Scientist: The target is a putative bacterial pterin-4-alpha-carbinolamine dehydratase: MEKLNQQEIQAKMTELDPSWIIFGKFLHRELLFKNFVEAFSFITAVALLAEKANHHPNWNNAYNKVVIALSTHDADGITTKDFDLAKAIDKTALKYV

The starting binder is a nanobody: EVQLVESGGGLVQAGGSLRLSCAASGFTSRILATTWYRQAPGKEREWVAAINSEGYTAYADSVKGRFTISRDNSKNTVYLQMNSLKPEDTAVYYCNVRVRYRRLTTIQYWGQGTQVTVSS

The two are predicted to dock like this:
């Protein structure tokens, strides 16, 4: 899987929630939930999607805050796998509005 | 009223240095990240460097080791120190700021840009 160039990344960013940013070799998004239960429920849902896709995020959680960073280690950059997971994350996040 | 003002651009010879500033005013929400982009004539805009609210920085490969992004919170200003400039660095440089709008959403603000021209 080849890493995307900046032009390809910029074009695909328009398909994602505006909260995603390019941060070095990562797509990065910070989410705030109503409470820990909703944050952990969201994390659990995303974890199952990530396992199904065989592509896993770098992330952390503190109480109601979840920080997600997506990258493809073997490509040393951002690939279509990162964007596919980001789209699934966006869809999952809509359930918690 | 929210404003972003870039400054510090100009004409410089190859090998020279410039320091760009992005001064932010009127923001009432927390700034999550500030990013410098650039756009050369006839090319698409590309990101150059970013700094987040925690102070972590990231750089495009083309500028790593030559450019340094930094922040002065007392002045609400982000700087881009550009050293060892090359003609390929010639572009309009834009400051982009992301702020939290709602729990799950952000808003982006763009400056008007500052011209950097590197002569050979």
């Amino acid at each position: 899987m080849e890493k995307l160039n900046q032009q390809e990344i910029q074009a695909k960013m328009t398909e994602l929630d505006p909260s995603w940013i390019i941060f070095g070799k990562f797509l990065h998004r910070e989410l705030l939930f109503k409470n820990f239960v909703e944050a952990f429920s969201f994390i659990t849902a995303v974890a199952l999607l990530a396992e199904k896709a065989n592509h896993h995020p770098n992330w952390n959680n503190a109480y109601n805050k979840v920080v997600i960073a997506l990258s493809t280690h073997d490509a040393d950059g951002i690939t279509t796998k990162d964007f596919d997971l980001a789209k699934a994350i966006d869809k999952t996040a809509l359930k918690y509005v | 009223e929210v404003q972003l003002v870039e400054s510090g651009g100009g004409l410089v010879q190859a090998g020279g240095s410039l320091r760009l500033s992005c001064a932010a005013s009127g923001f009432t929400s927390r700034i999550l990240a500030t990013t410098w982009y650039r756009q050369a004539p006839g090319k698409e805009r590309e990101w150059v460097a970013a700094i987040n609210s925690e102070g972590y920085t990231a750089y495009a490969d083309s500028v790593k080791g030559r450019f340094t992004i930094s922040r002065d919170n007392s002045k609400n200003t982000v700087y881009l120190q550009m050293n060892s400039l090359k003609p390929e660095d010639t572009a309009v440089y834009y400051c982009n700021v992301r702020v939290r709008y709602r729990r799950l959403t952000t808003i982006q603000y763009w400056g008007q840009g500052t011209q950097v021209t590197v002569s050979s």

How does it sit?

Colleague: Its CDR2 residues Ala50, Asn52, Tyr56 and Ala58 gather around target Phe23, with framework Trp47 alongside. CDR3 reaches target Pro18 to Ile21 and Arg29 to Lys34. Numbering is sequential along each chain, without an antibody scheme. All structures and binding effects here are computed, not measured.

Scientist: True or false: with Gln108→Glu, the binder no longer binds as well.

Colleague: False; it is predicted to bind better, and becomes the baseline. This CDR3 glutamine only grazes target Pro18, and glutamate makes no lasting contact, so the contacts don't explain the gain.

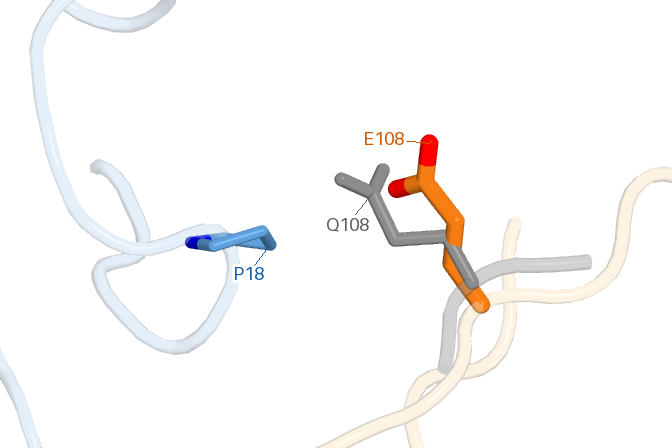
Gln108→Glu beside target Pro18, with the old side chain gray, the new one orange and target residues blue. These views use one predicted model apiece and draw its polar contacts as dashes; the text goes by what most predictions agree on, which may be fewer bonds.

Scientist: Do Arg100→Gly and Leu104→Gly together make a better binder?

Colleague: No, a far worse one in the prediction. In CDR3, Arg100 forms a salt bridge with target Glu30, while Leu104 nestles against target Leu31, Phe33, Tyr96 and Val97. Without those side chains the candidate cannot be placed reliably, though neither mutation can be blamed alone.

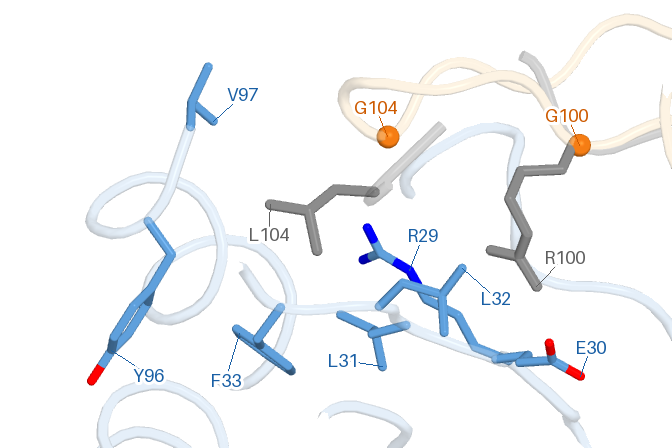
Arg100→Gly and Leu104→Gly laid onto the earlier pose, with target Arg29 to Phe33, Tyr96 and Val97.

Scientist: What does Ala58→Pro with Leu104→Ile do to affinity?

Colleague: It reduces predicted affinity. Proline keeps target Phe23 and adds Gly24; isoleucine trades target Phe33 and Tyr96 for Ala93. Binder Trp47 also loses a hydrogen bond to target Ile22's backbone. Either mutation could be responsible.

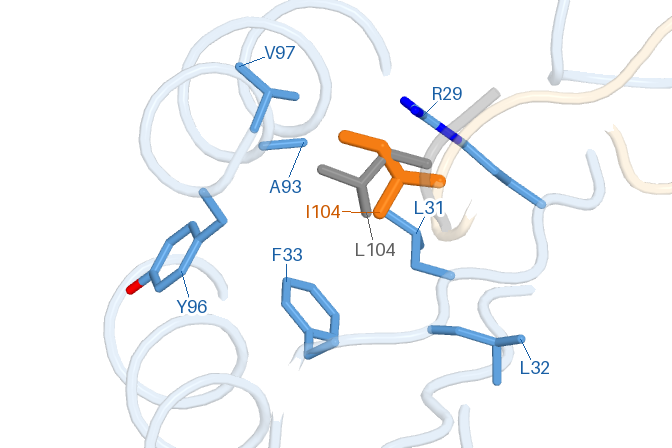
Leu104→Ile among target Leu31, Phe33, Ala93, Tyr96 and Val97.

Scientist: Is the Arg103→His candidate going to bind worse?

Colleague: Yes, worse, as modelled. This CDR3 arginine lies along target Leu32, Phe33 and Lys34, with a backbone-to-backbone hydrogen bond to that leucine. Histidine gives no dependable placement, leaving its contacts unknown.

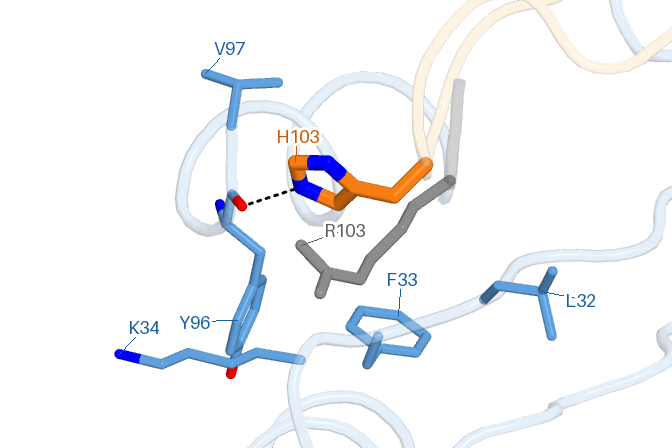
Arg103→His near target Leu32, Phe33 and Lys34.

Scientist: Say whether Arg103→Ser hurts or helps.

Colleague: It hurts predicted binding badly, and the docking becomes uncertain. Serine is probably too short to cover the same stretch.

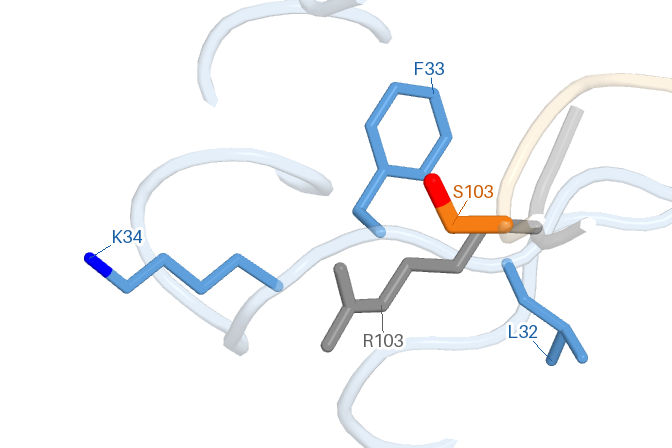
Arg103→Ser beside target Leu32, Phe33 and Lys34.

Scientist: Summarise the binding consequence of Arg103→Lys.

Colleague: Greatly reduced predicted binding, again without a trustworthy arrangement. Lysine keeps the positive charge, which suggests arginine's reach or flat guanidinium group matters.

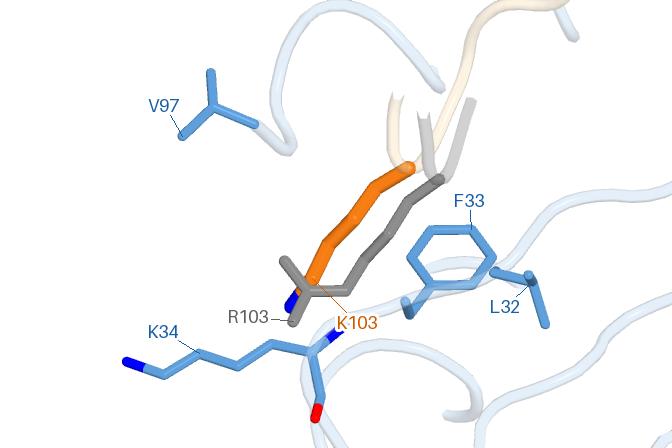
Arg103→Lys with target Leu32, Phe33, Lys34 and Val97.

Scientist: True or false: with Ala58→Ser, binding falls below the baseline.

Colleague: True, it is expected to bind less well, and its position is unclear. Alanine touches target Phe23, where a polar hydroxyl may be unwelcome.

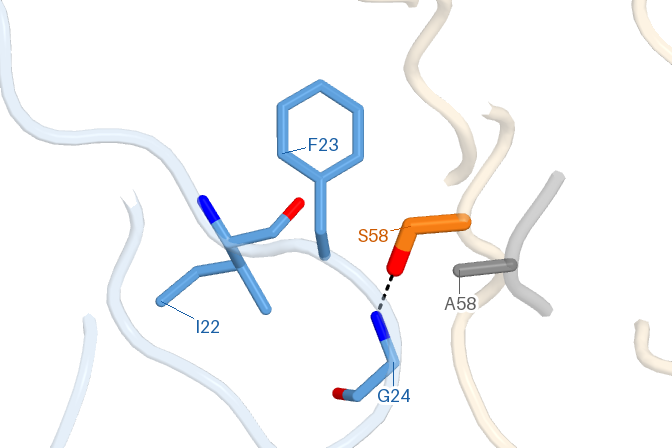
Ala58→Ser near target Ile22, Phe23 and Gly24.

Scientist: Does Tyr56→Leu make this a better binder?

Colleague: Yes, far better by prediction, and it is carried forward. Both side chains touch target Phe23, but leucine may let the binder settle differently. Binder Ala33 now meets target Ile21, Ser53 hydrogen-bonds to target Glu30, and Arg98 to target Trp20's backbone. Binder Leu104 and Thr106 give up backbone hydrogen bonds.

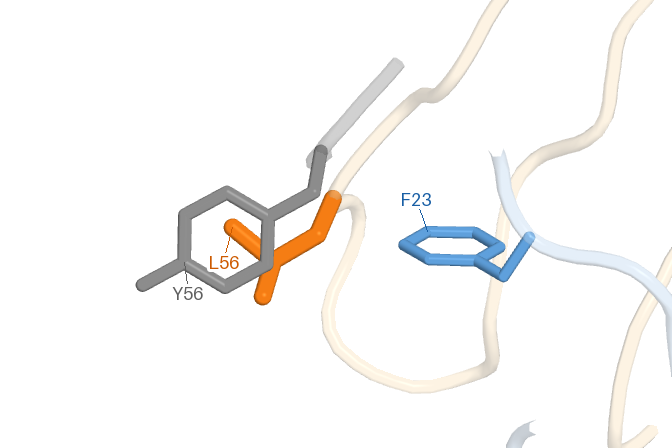
Tyr56→Leu beside target Phe23.

Scientist: What does Arg103→Gly do to affinity?

Colleague: It sharply reduces computed affinity, leaving no reliable placement. Glycine has no side chain to lay along target Leu32 to Lys34, and may also loosen the loop.

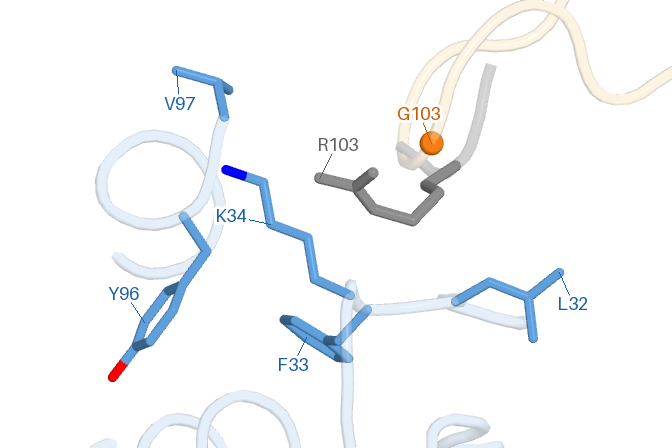
Arg103→Gly near target Leu32, Phe33 and Lys34.

Scientist: Is the Leu56→His candidate going to bind worse?

Colleague: Yes, the prediction is worse. Histidine still touches target Phe23, but the contacts that binder Ala33, Ser53 and Arg98 gained with leucine disappear, and some older backbone bonds return. The binder seems to slip toward its earlier seating.

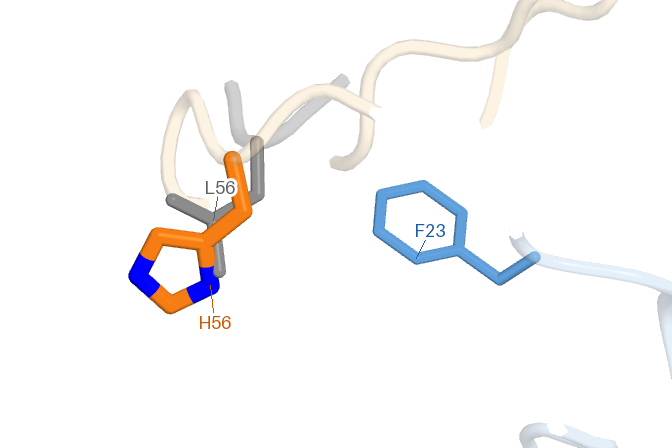
Leu56→His beside target Phe23.

Scientist: Say whether Arg103→Tyr hurts or helps.

Colleague: It hurts modelled binding greatly. Tyrosine covers the same target residues as arginine, so coverage alone seems insufficient. Elsewhere, binder Trp47 loses target Phe23, Arg98 its bond to target Trp20, and Thr106 its contact with target Pro18.

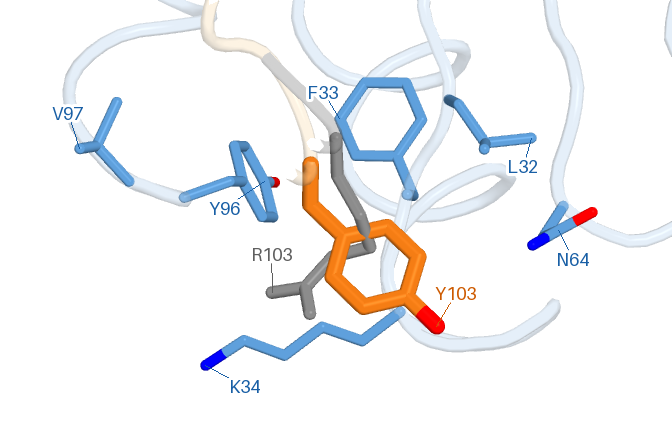
Arg103→Tyr with target Leu32, Phe33 and Lys34.

Scientist: Summarise the binding consequence of Thr106→Phe.

Colleague: Much weaker predicted binding, with no settled pose. This CDR3 threonine rests against target Pro18 and Ser19, where a phenyl ring probably lacks room.

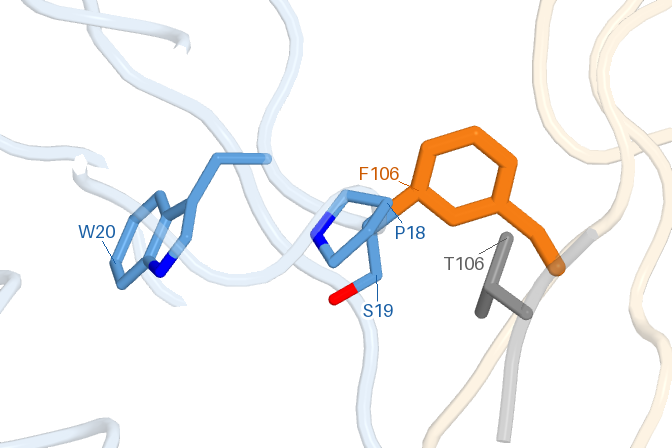
Thr106→Phe near target Pro18, Ser19 and Trp20.

Scientist: True or false: with Arg100→Phe, the binder no longer binds as well as the baseline.

Colleague: True, it is predicted to bind less well. Phenylalanine touches target Glu30 but cannot form the salt bridge, and loses target Leu32. Binder Arg98 also loses its bond to target Trp20. A long polar side chain appears to suit this spot better.

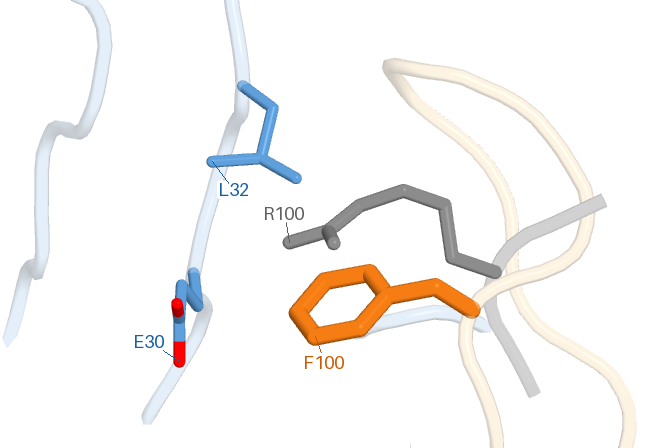
Arg100→Phe with target Glu30 and Leu32.

Scientist: Does Leu56→Ile make a better binder?

Colleague: No, a far worse one, as computed. Contact with target Phe23 remains, but binder Ala33, Ser53 and Thr106 lose their respective contacts with target Ile21, Glu30 and Pro18. Since isoleucine is similarly hydrophobic, shape is the likelier cause.

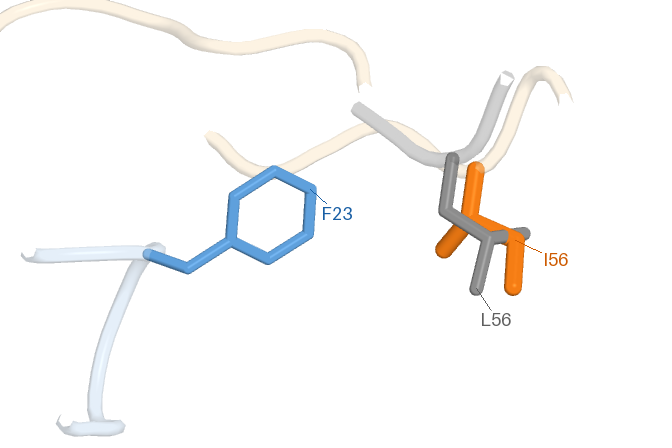
Leu56→Ile beside target Phe23.

Scientist: What does Arg30→Tyr do to affinity?

Colleague: It raises predicted affinity, making this the baseline. The CDR1 arginine has no stable partner, whereas tyrosine hydrogen-bonds to target Glu30, and binder Leu32 joins it against that glutamate. Engaging more of CDR1 plausibly explains the gain.

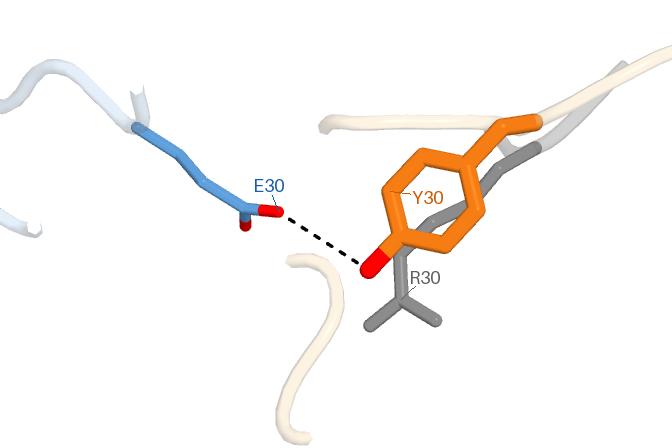
Binder Arg30→Tyr beside target Glu30.

Scientist: Is the Asn52→Asp candidate going to bind worse?

Colleague: No, about equally in the prediction, so asparagine stays. Both residues touch target Phe23 and His28 and hydrogen-bond to the histidine, consistent with their similar shapes.

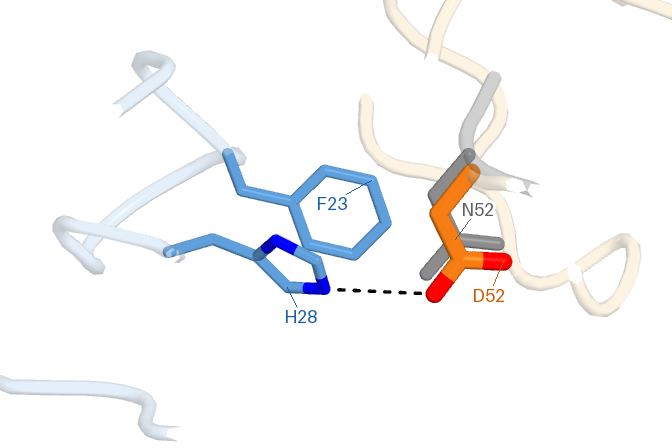
Asn52→Asp with target Phe23 and His28.

Scientist: Say whether Ala33→Met hurts or helps.

Colleague: It hurts expected binding severely. Alanine in CDR1 touches target Ile21; methionine also reaches Phe23 and His28. Although some CDR3 backbone bonds return, binder Asn52 and Ser53 lose hydrogen bonds to target His28 and Glu30. The bulk may wedge CDR2 away.

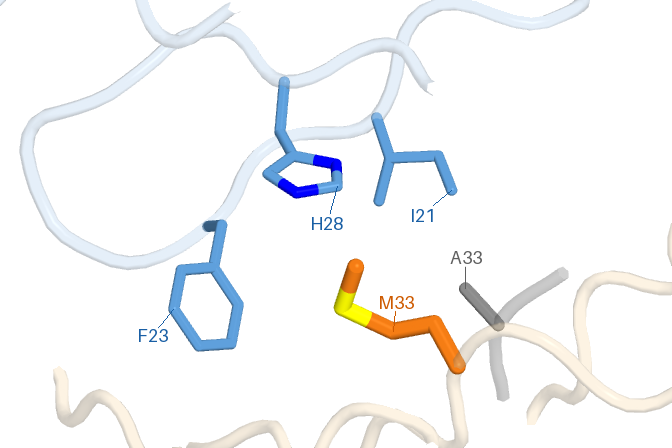
Ala33→Met among target Ile21, Phe23 and His28.

Scientist: Summarise the binding consequence of Leu56→His with Thr106→Ala.

Colleague: Enhanced predicted binding, and both are kept. Histidine retains target Phe23, and alanine retains target Pro18 and Ser19. Binder Tyr30 now leans on target Glu30 and Leu32, while Arg100 swaps its salt bridge for a hydrogen bond to target Leu32's backbone. Binder Arg103 and Leu104 lose contact with target Leu32 and Val97, respectively. Histidine alone fares worse on an earlier baseline and alanine is untested alone, so neither gets sole credit.

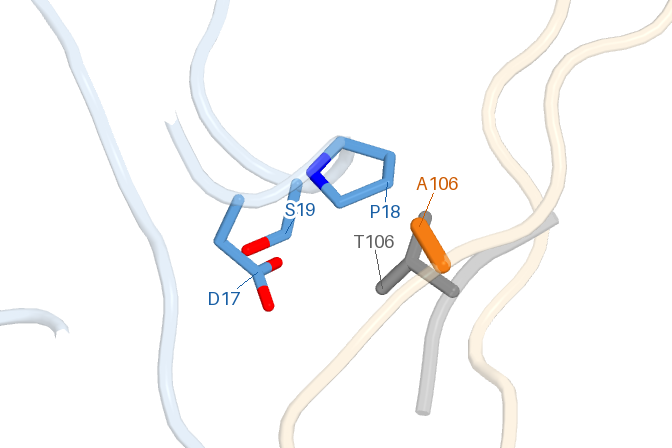
Thr106→Ala near target Asp17, Pro18 and Ser19.

Scientist: Which design is best overall?

Colleague: The one carrying Arg30→Tyr, Tyr56→His, Thr106→Ala and Gln108→Glu. It is predicted to bind far better than the start, with a confidently modelled interface.

Its sequence is: EVQLVESGGGLVQAGGSLRLSCAASGFTSYILATTWYRQAPGKEREWVAAINSEGHTAYADSVKGRFTISRDNSKNTVYLQMNSLKPEDTAVYYCNVRVRYRRLTAIEYWGQGTQVTVSS

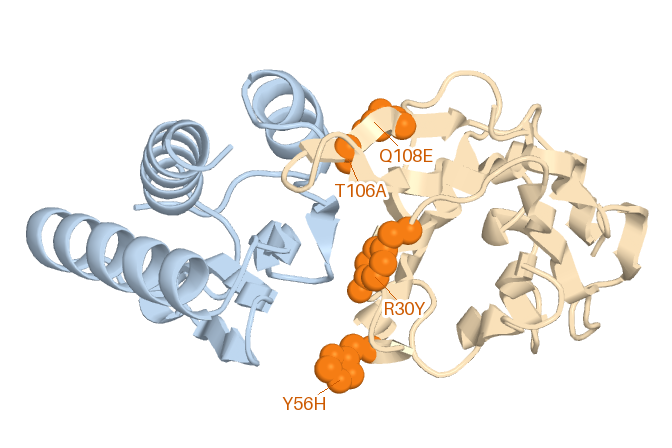
The final complex, with the target pale blue, the binder pale orange and side chains that differ from the start as orange spheres.

Scientist: What does this target want from a binder?

Colleague: The predictions favor a close fit around target Ile21 and Phe23, using binder Trp47 and small side chains at 33, 50 and 58. Position 56 depends on context: leucine does best among single changes, yet histidine serves alongside Tyr30 and Ala106. Target Glu30 suits hydrogen-bond donors such as binder Tyr30 and Ser53, while target His28 accepts asparagine or aspartate at 52.

In CDR3, they favor Arg98 and Arg100 bonding to the target backbone, Leu104 against target Leu31, Phe33 and Tyr96, a small residue at 106, and glutamate at 108 for unclear reasons. Arg103, which ends up in a salt bridge with target Glu38, beats every replacement tried. Avoid swapping it even for lysine, and avoid bulk at 33 or 106, isoleucine at 56, serine at 58 and phenylalanine at 100.